Q: What is the target, and where does the binder sit on it?

A: It is a TIM44-like domain-containing protein from Enterococcus asini, possibly just one domain of it. The site spans its N-terminal helix and a neighbouring strand. Structures and outcomes here are all computed: each verdict comes from a modelled interface, with no laboratory measurement.

Q: The target sequence is: MSGSEQEKQALLQEVTQTFQRIQTAWDAGTLESATRCYTPRLYDEHRRVLADNREKGLHNHTQKVSLVRISNYRQLGTDSFSLTFGFSCLDYTEDQAGRIVAGDATRKQYFLQRWFFNYDAEKKLWQADFIQPVDLTN

The starting design, a 67-residue minibinder, is: DLDEYAKKLVYGDATILFVEIIEVDGVEYLILITKDDDGNIYIIIYLIIKDENGNKVFFVVDEYTYN

Co-folded model of the target and the binder:
């Protein structure tokens, strides 16, 4: 990898960290620690989802996240790109009584998600703007 | 361990034919060759990156299929 490969490696390390910070904040139910990792649009969307879940007495967890694979890098514009993360985690939803009402708290499941990133020139960092689930058979 | 990485990267019933880490100008790559049940051969080249905890993450840089 030439100079552009070193830049790509640094970019991939940055988005890997962003991915992990967002998953941790989601699990904790407190997105404020990851505010810089989001565009305002995605932050507001995730905050609304968490608020809606909280009104229903539900908390979705993403625990023991293991990022394994990154694929399908696609430049979408000067300051935007997408790629697909392949990762495993415990993904489950608890109600207020601590009962598991969705997912599985004991066995990791594997997910593919296409993440879209936009560059914030003022903060000089890439922010997550949109997340799209991908079918494992694709 | 090399086999451990290959197992994490293979989805489904594919057979691992070859896995190797190489270094080119200080940059590490993993080469993975698999075969599916239909006999298709897949050659996938990954750039190896490390997260902040030192765990390896594999970025697909090239993929080839032979029938």
């Amino acid at each position: 990898m030439s100079g552009s490969e070193q830049e790509k490696q640094a970019l991939l390390q940055e988005v890997t960290q962003t991915f992990q910070r967002i998953q941790t904040a989601w699990d904790a139910g407190t997105l404020e620690s990851a505010t810089r990792c989001y565009t305002p649009r995605l932050y507001d969307e995730h905050r609304r989802v968490l608020a809606d879940n909280r009104e229903k007495g539900l908390h979705n967890h993403t625990q023991k996240v293991s990022l394994v694979r990154i694929s399908n890098y696609r430049q979408l514009g000067t300051d935007s790109f997408s790629l697909t993360f392949g990762f495993s985690c415990l993904d489950y939803t608890e109600d207020q009584a601590g009962r598991i009402v969705a997912g599985d708290a004991t066995r990791k499941q594997y997910f593919l998600q296409r993440w879209f990133f936009n560059y914030d020139a003022e903060k000089k960092l890439w922010q997550a703007d949109f997340i799209q689930p991908v079918d494992l058979t694709n | 361990d090399l086999d451990e990485y290959a197992k994490k990267l293979v989805y489904g019933d594919a057979t691992i034919l070859f896995v190797e880490i190489i270094e080119v100008d200080g940059v590490e790559y993993l080469i993975l060759i698999t075969k599916d049940d239909d006999g298709n051969i897949y050659i996938i080249i990954y750039l190896i990156i490390k997260d902040e905890n030192g765990n390896k993450v594999f970025f697909v840089v090239d993929e080839y299929t032979y029938n």

How do they meet?

A: The binder's fourth strand pairs with the target's strand, Phe58 and Val60 making backbone hydrogen bonds to target Val68 and Ile70. The binder's third strand and the following loop face the target's helix.

Q: The first variant is Y29R+L47V+I49A+E52P. What do those binder residues touch, and what happens?

A: Tyr29 grazes target Glu5, Leu47 grazes target Leu12, Ile49 rests against that same leucine, and Glu52 hydrogen bonds to target Gln17. Predicted affinity falls sharply, and the binder cannot be placed reliably. Smaller side chains may leave Leu12 exposed, but no single edit can be blamed. The start remains the working design.

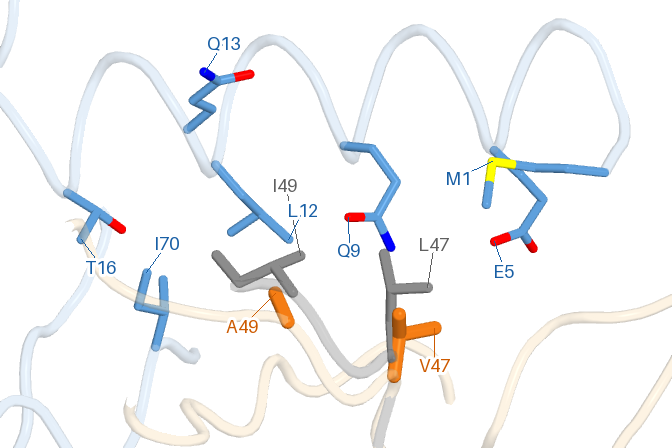
I49A and L47V near target Gln9, Leu12 and Gln13, with old side chains gray, new ones orange and target residues blue. In every panel, a dashed line is a polar contact in that particular model; the text follows the consensus of the predictions, so the two can differ.

Q: What about V60F?

A: Binder Val60 lies against target Ser71 and bonds through its backbone to Ile70. The edit is predicted to be harmful and is dropped. Phe60 keeps both contacts, so they do not explain the result; valine's strong preference for strands may matter.

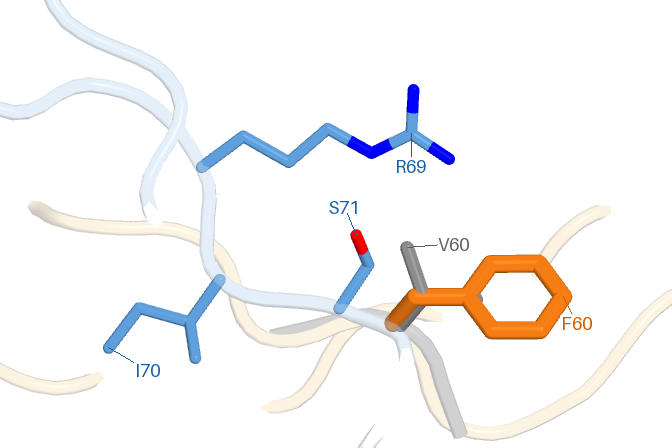
V60F beside target Arg69, Ile70 and Ser71.

Q: And L2K, in the binder's helix?

A: Leu2 has no lasting contact with the target. Predicted affinity is higher, so L2K enters the working design. Lys2 makes no steady contact either, though binder Val27 now meets target Met1. Any benefit is presumably indirect.

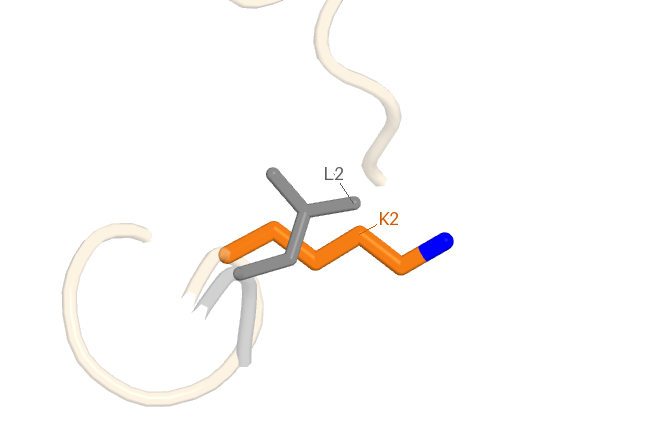
L2K, with no target residue close enough to draw.

Q: How does L47V+F58S fare?

A: Binder Leu47 brushes target Gln9 and Leu12, while Phe58 pairs its backbone with target Val68 and Ile70. The combination is predicted to be strongly deleterious and is discarded. No dependable complex emerges. Serine can make the same backbone bonds but may support the strand less well, and the shorter Val47 could also contribute.

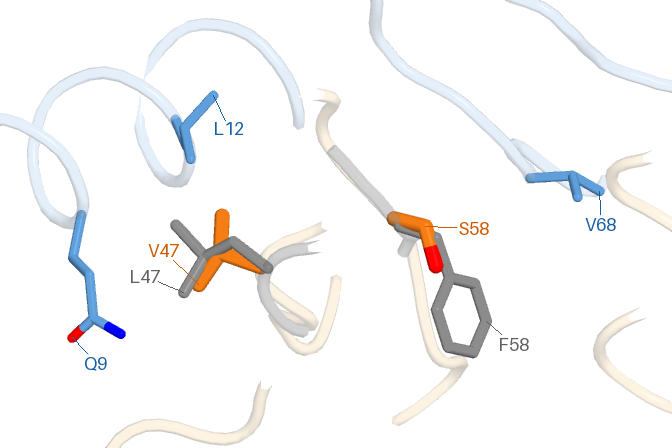
F58S and L47V with target Gln9, Leu12 and Val68.

Q: What comes of D51N+E52Y+V57F+F59L?

A: Binder Asp51 and Glu52 hydrogen bond to target Gln20 and Gln17, respectively. Binder Val57 lies against target Leu67 and Ile70, and Phe59 nestles among target Lys8, Leu12, Ile70 and Tyr73. Predicted affinity is far lower, so the working design stands. The binding mode becomes uncertain, perhaps because polar and hydrophobic contacts are disturbed together.

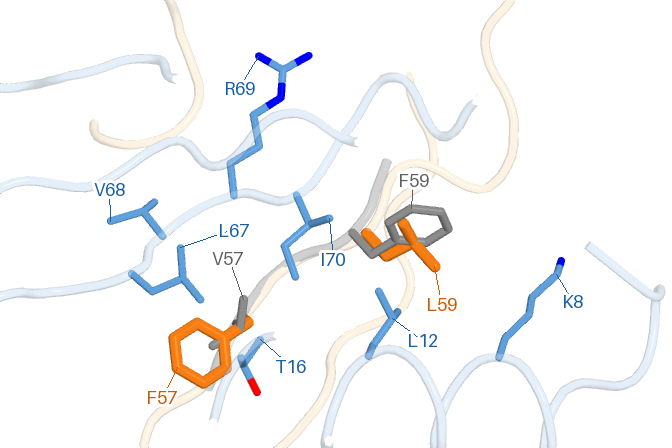
F59L and V57F near target Lys8, Leu12, Leu67 and Ile70.

Q: What does L9Q+I49H do?

A: Binder Leu9 leans on target Arg69, and binder Ile49 on target Leu12. These edits are predicted to be very harmful and are left behind. The model finds no convincing placement. Both put polar groups where hydrocarbon had been, which plausibly weakens the packing.

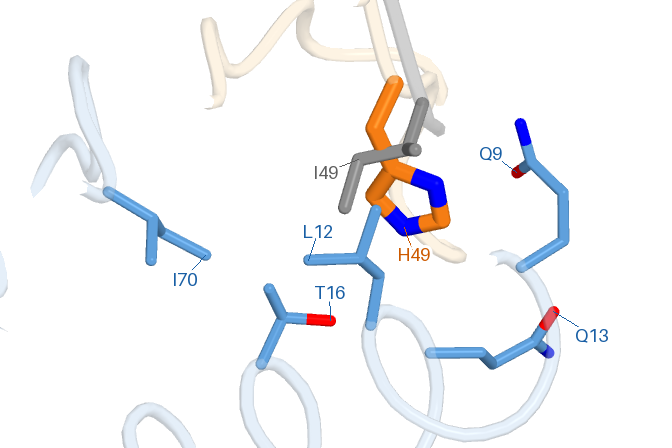
I49H with target Gln9, Leu12, Gln13 and Thr16.

Q: Does D25G matter?

A: Asp25, in a binder loop, only skims target Met1. The edit is predicted to be neutral and is not adopted. Gly25 skims Met1 too, suggesting that the aspartate side chain adds little here.

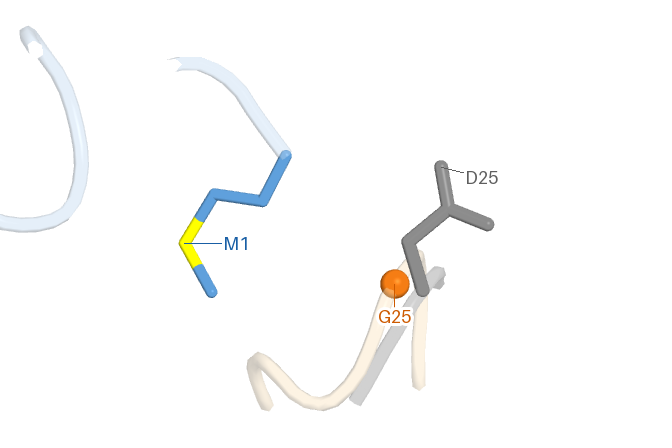
D25G next to target Met1.

Q: What about K8R+L9E?

A: Binder Lys8 is in faint contact with target Val68, and binder Leu9 rests against target Arg69. Predicted affinity falls steeply, and neither edit is kept. Glu9 forms a salt bridge with Arg69, but the new Arg8 brings its own positive charge close to that residue, and binder Val27 leaves target Met1. Repulsion and lost hydrophobic contact may outweigh the bridge.

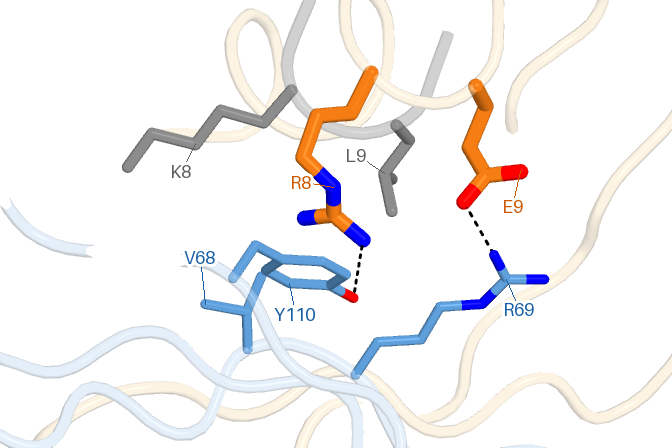
L9E and K8R near target Val68, Arg69 and Tyr110, with the old binder laid onto the new pose.

Q: How does I49W+E63F turn out?

A: Binder Ile49 sits against target Leu12, while Glu63 has no regular partner on the target. The pair is predicted to be highly deleterious and is set aside. No trustworthy arrangement is found. Tryptophan may be too bulky against the helix, though Phe63 could share the blame.

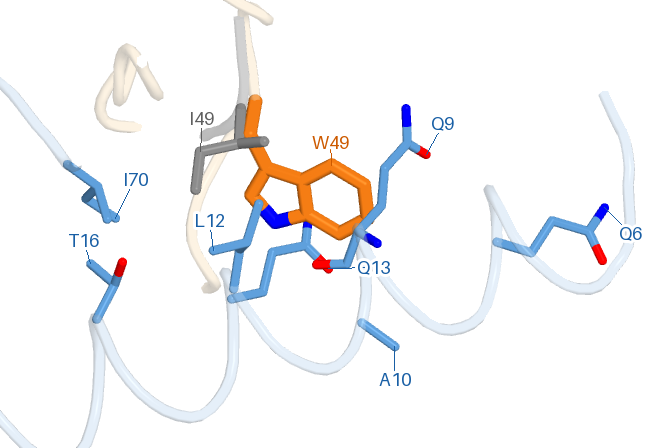
I49W near target Gln9, Leu12 and Gln13, with the variant laid onto the earlier design's pose.

Q: And the charge reversal K50E?

A: Binder Lys50 makes only glancing contact with target Gln13. The edit is predicted to be harmless, without a gain, so Lys50 stays. Glu50 is just as peripheral, which probably explains the tolerance. Binder Val27 loses its contact with target Met1 at no evident cost.

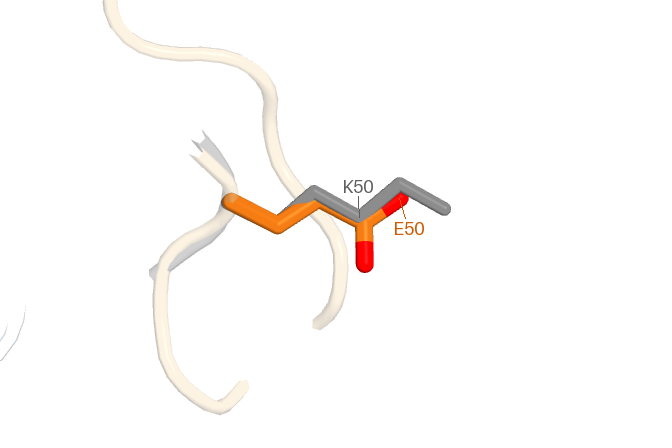
K50E, with no target residue near enough to show.

Q: What happens with V27L+K56A?

A: Binder Val27 touches target Met1, and Lys56 just reaches target Leu67. Predicted affinity rises, and both edits join the working design. Leu27 lies against target Glu5 and Gln9, while Ala56 remains marginal. Binder Asp25 gains a backbone hydrogen bond to target Gln6, and Ile49 adds target Gln9 and Gln13, as binder Leu9 and Tyr46 release target Arg69. The longer leucine may seat the binder more fully on the helix, though neither edit is tested alone.

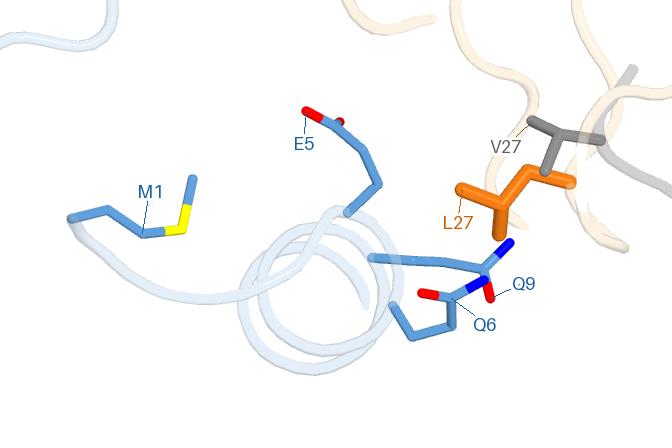
V27L with target Met1, Glu5, Gln6 and Gln9.

Q: What is the effect of E52D?

A: Binder Glu52 now has a salt bridge to target Arg21, besides touching and hydrogen bonding to Gln17. Predicted affinity is essentially unchanged, and Glu52 stays. The shorter Asp52 keeps the Gln17 contacts but loses the bridge, which therefore seems dispensable.

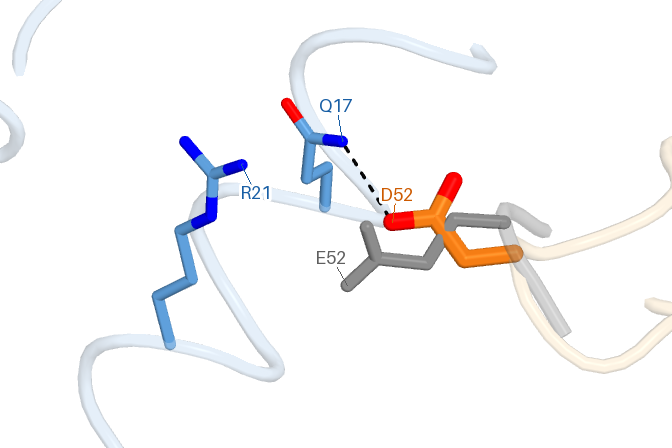
E52D beside target Gln17 and Arg21.

Q: And V57P?

A: Binder Val57 covers target Leu67 and Ile70. Predicted affinity is much lower, so the edit is rejected. Pro57 holds Leu67 but loses Ile70, and binder Ile49 slips off target Gln9. Proline restricts the backbone and lacks an amide hydrogen, so it probably distorts the strand right beside the paired segment.

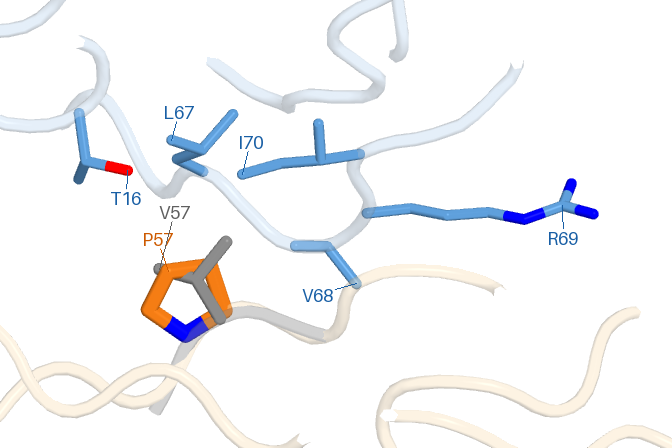
V57P near target Leu67, Val68, Arg69 and Ile70.

Q: What about K8V+L27T+F58A+V60D?

A: Binder Lys8 grazes target Val68, and Leu27 rests on target Glu5 and Gln9. Binder Phe58 and Val60 supply the backbone pairing, with Val60 also against target Arg69 and Ser71. The set is predicted to be severely harmful and goes no further. The complex is too uncertain for contacts to be read. Alanine and aspartate favor strands less than the residues they replace, one possible cause among several.

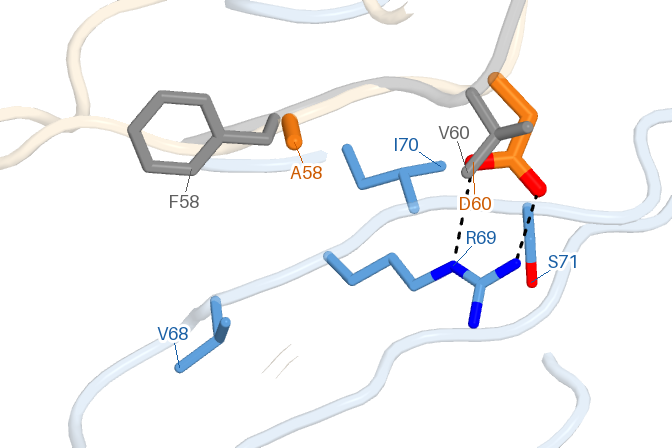
V60D and F58A along target Val68, Arg69, Ile70 and Ser71.

Q: How does F59L do by itself?

A: Binder Phe59 contacts target Leu12, Ile70 and Tyr73, spanning helix and strand. Predicted affinity falls a long way, and Phe59 is retained. Leu59 keeps Leu12 and Ile70 but misses Tyr73, while binder Leu27 loses target Gln9. The aromatic ring's reach and shape appear to matter. This edit alone might account for the earlier variant that contained it.

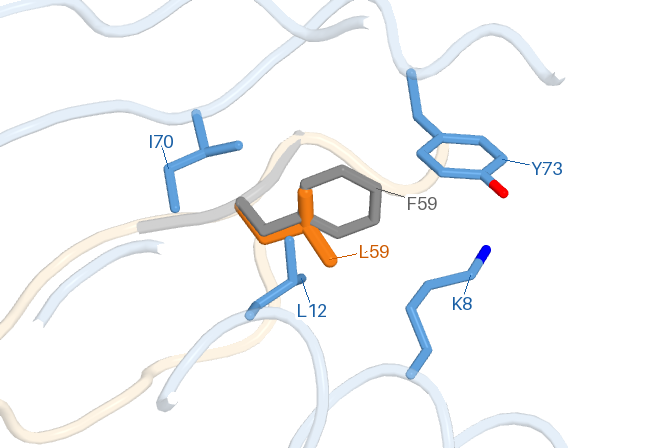
F59L among target Lys8, Leu12, Ile70 and Tyr73.

Q: What does D25N+I43V+E52L+V61D bring?

A: Binder Asp25 has a backbone hydrogen bond to target Gln6, and Glu52 engages target Gln17 and Arg21. Binder Ile43 and Val61 have no consistent target contact. The combination is predicted to be beneficial and becomes the working design.

Asn25 keeps the Gln6 bond, and Val43 stays clear of the target. Leu52 lies along target Gln17, Gln20 and Arg21, with a backbone hydrogen bond to Gln20. Asp61 forms a salt bridge with target Lys8, despite sitting near the like-charged Glu5. Binder Tyr29 also gains a hydrogen bond to target Glu5, and Leu47 meets target Lys8. Leucine may suit the hydrocarbon stems of those long polar side chains, but the credit cannot be divided.

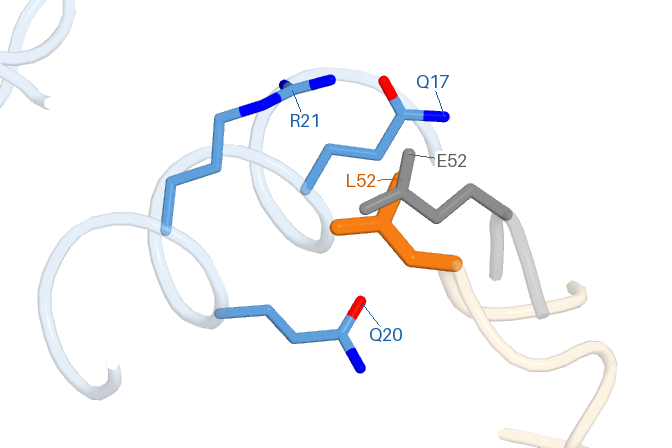
E52L with target Gln17, Gln20 and Arg21.

Q: And L27K+I49V+K50R+D51N?

A: Binder Leu27 contacts target Glu5 and Gln9, Ile49 contacts target Leu12 and Gln13, Lys50 brushes Gln13, and Asp51 touches and hydrogen bonds to target Gln20. Predicted affinity is far lower, leaving the working design as it is.

Lys27 keeps only Glu5, and Asn51 gives up Gln20 for a faint touch of target Thr16. Val49 and Arg50 retain the old partners. Binder Phe58 gains packing with target Val68, but the bonds from binder Asn25 and Tyr29 disappear, as does Leu47's contact with target Lys8. The grip seems to loosen all along the helix, with no one edit singled out.

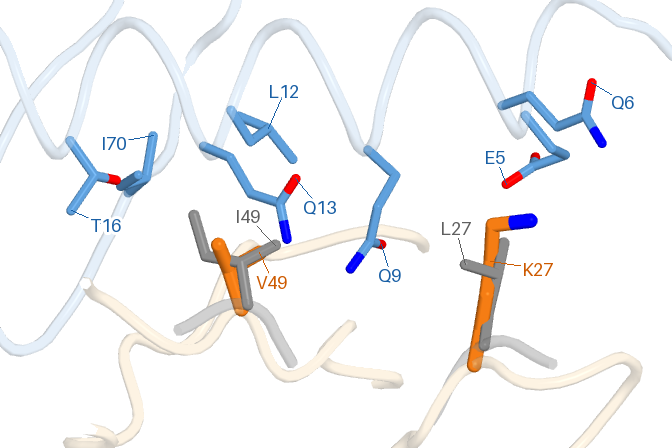
L27K and I49V near target Glu5, Gln9, Leu12 and Gln13.

Q: Which design is best overall?

A: The one carrying L2K+D25N+V27L+I43V+E52L+K56A+V61D. Its predicted affinity is far higher than the start's, and its interface is modelled with confidence. Its sequence is: DKDEYAKKLVYGDATILFVEIIEVNGLEYLILITKDDDGNIYVIIYLIIKDLNGNAVFFVDDEYTYN

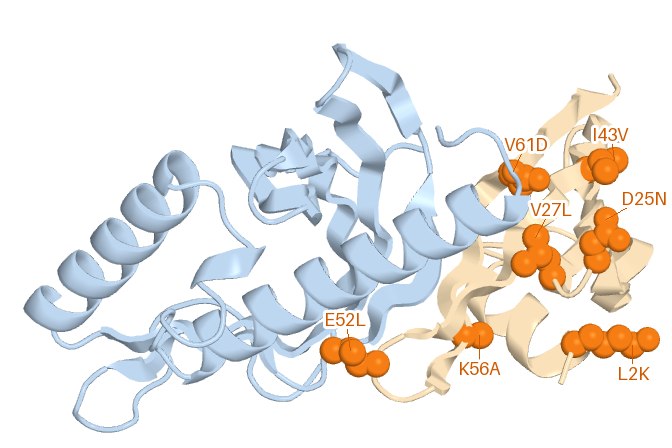
The final complex, with the target pale blue, the binder pale orange and side chains that differ from the start as orange spheres.

Q: So what does this target want from a binder?

A: The predictions favor a regular strand at binder positions 57 to 60, paired with target Val68 and Ile70. Single edits support valine at 57 and 60, and phenylalanine at 59, reaching target Leu12, Ile70 and Tyr73. Phe58 belongs to the pairing, though its side chain is never tested alone.

Along the target's helix, they favor medium-sized hydrophobic side chains at binder Leu27, Leu47, Ile49 and Leu52, with polar contacts from Asn25's backbone to Gln6, Tyr29 to Glu5, Asp51 to Gln20 and Asp61 to Lys8. These preferences rest largely on combined edits. Binder positions 25 and 50 look tolerant.

They disfavor proline at 57, leucine at 59 and phenylalanine at 60. Every variant that shrinks 47 or 58, or replaces Ile49 or Asp51, also scores poorly, always alongside other edits. A salt bridge is no guarantee of higher predicted affinity; preserving the strand pairing and covering the helix appear to count for more.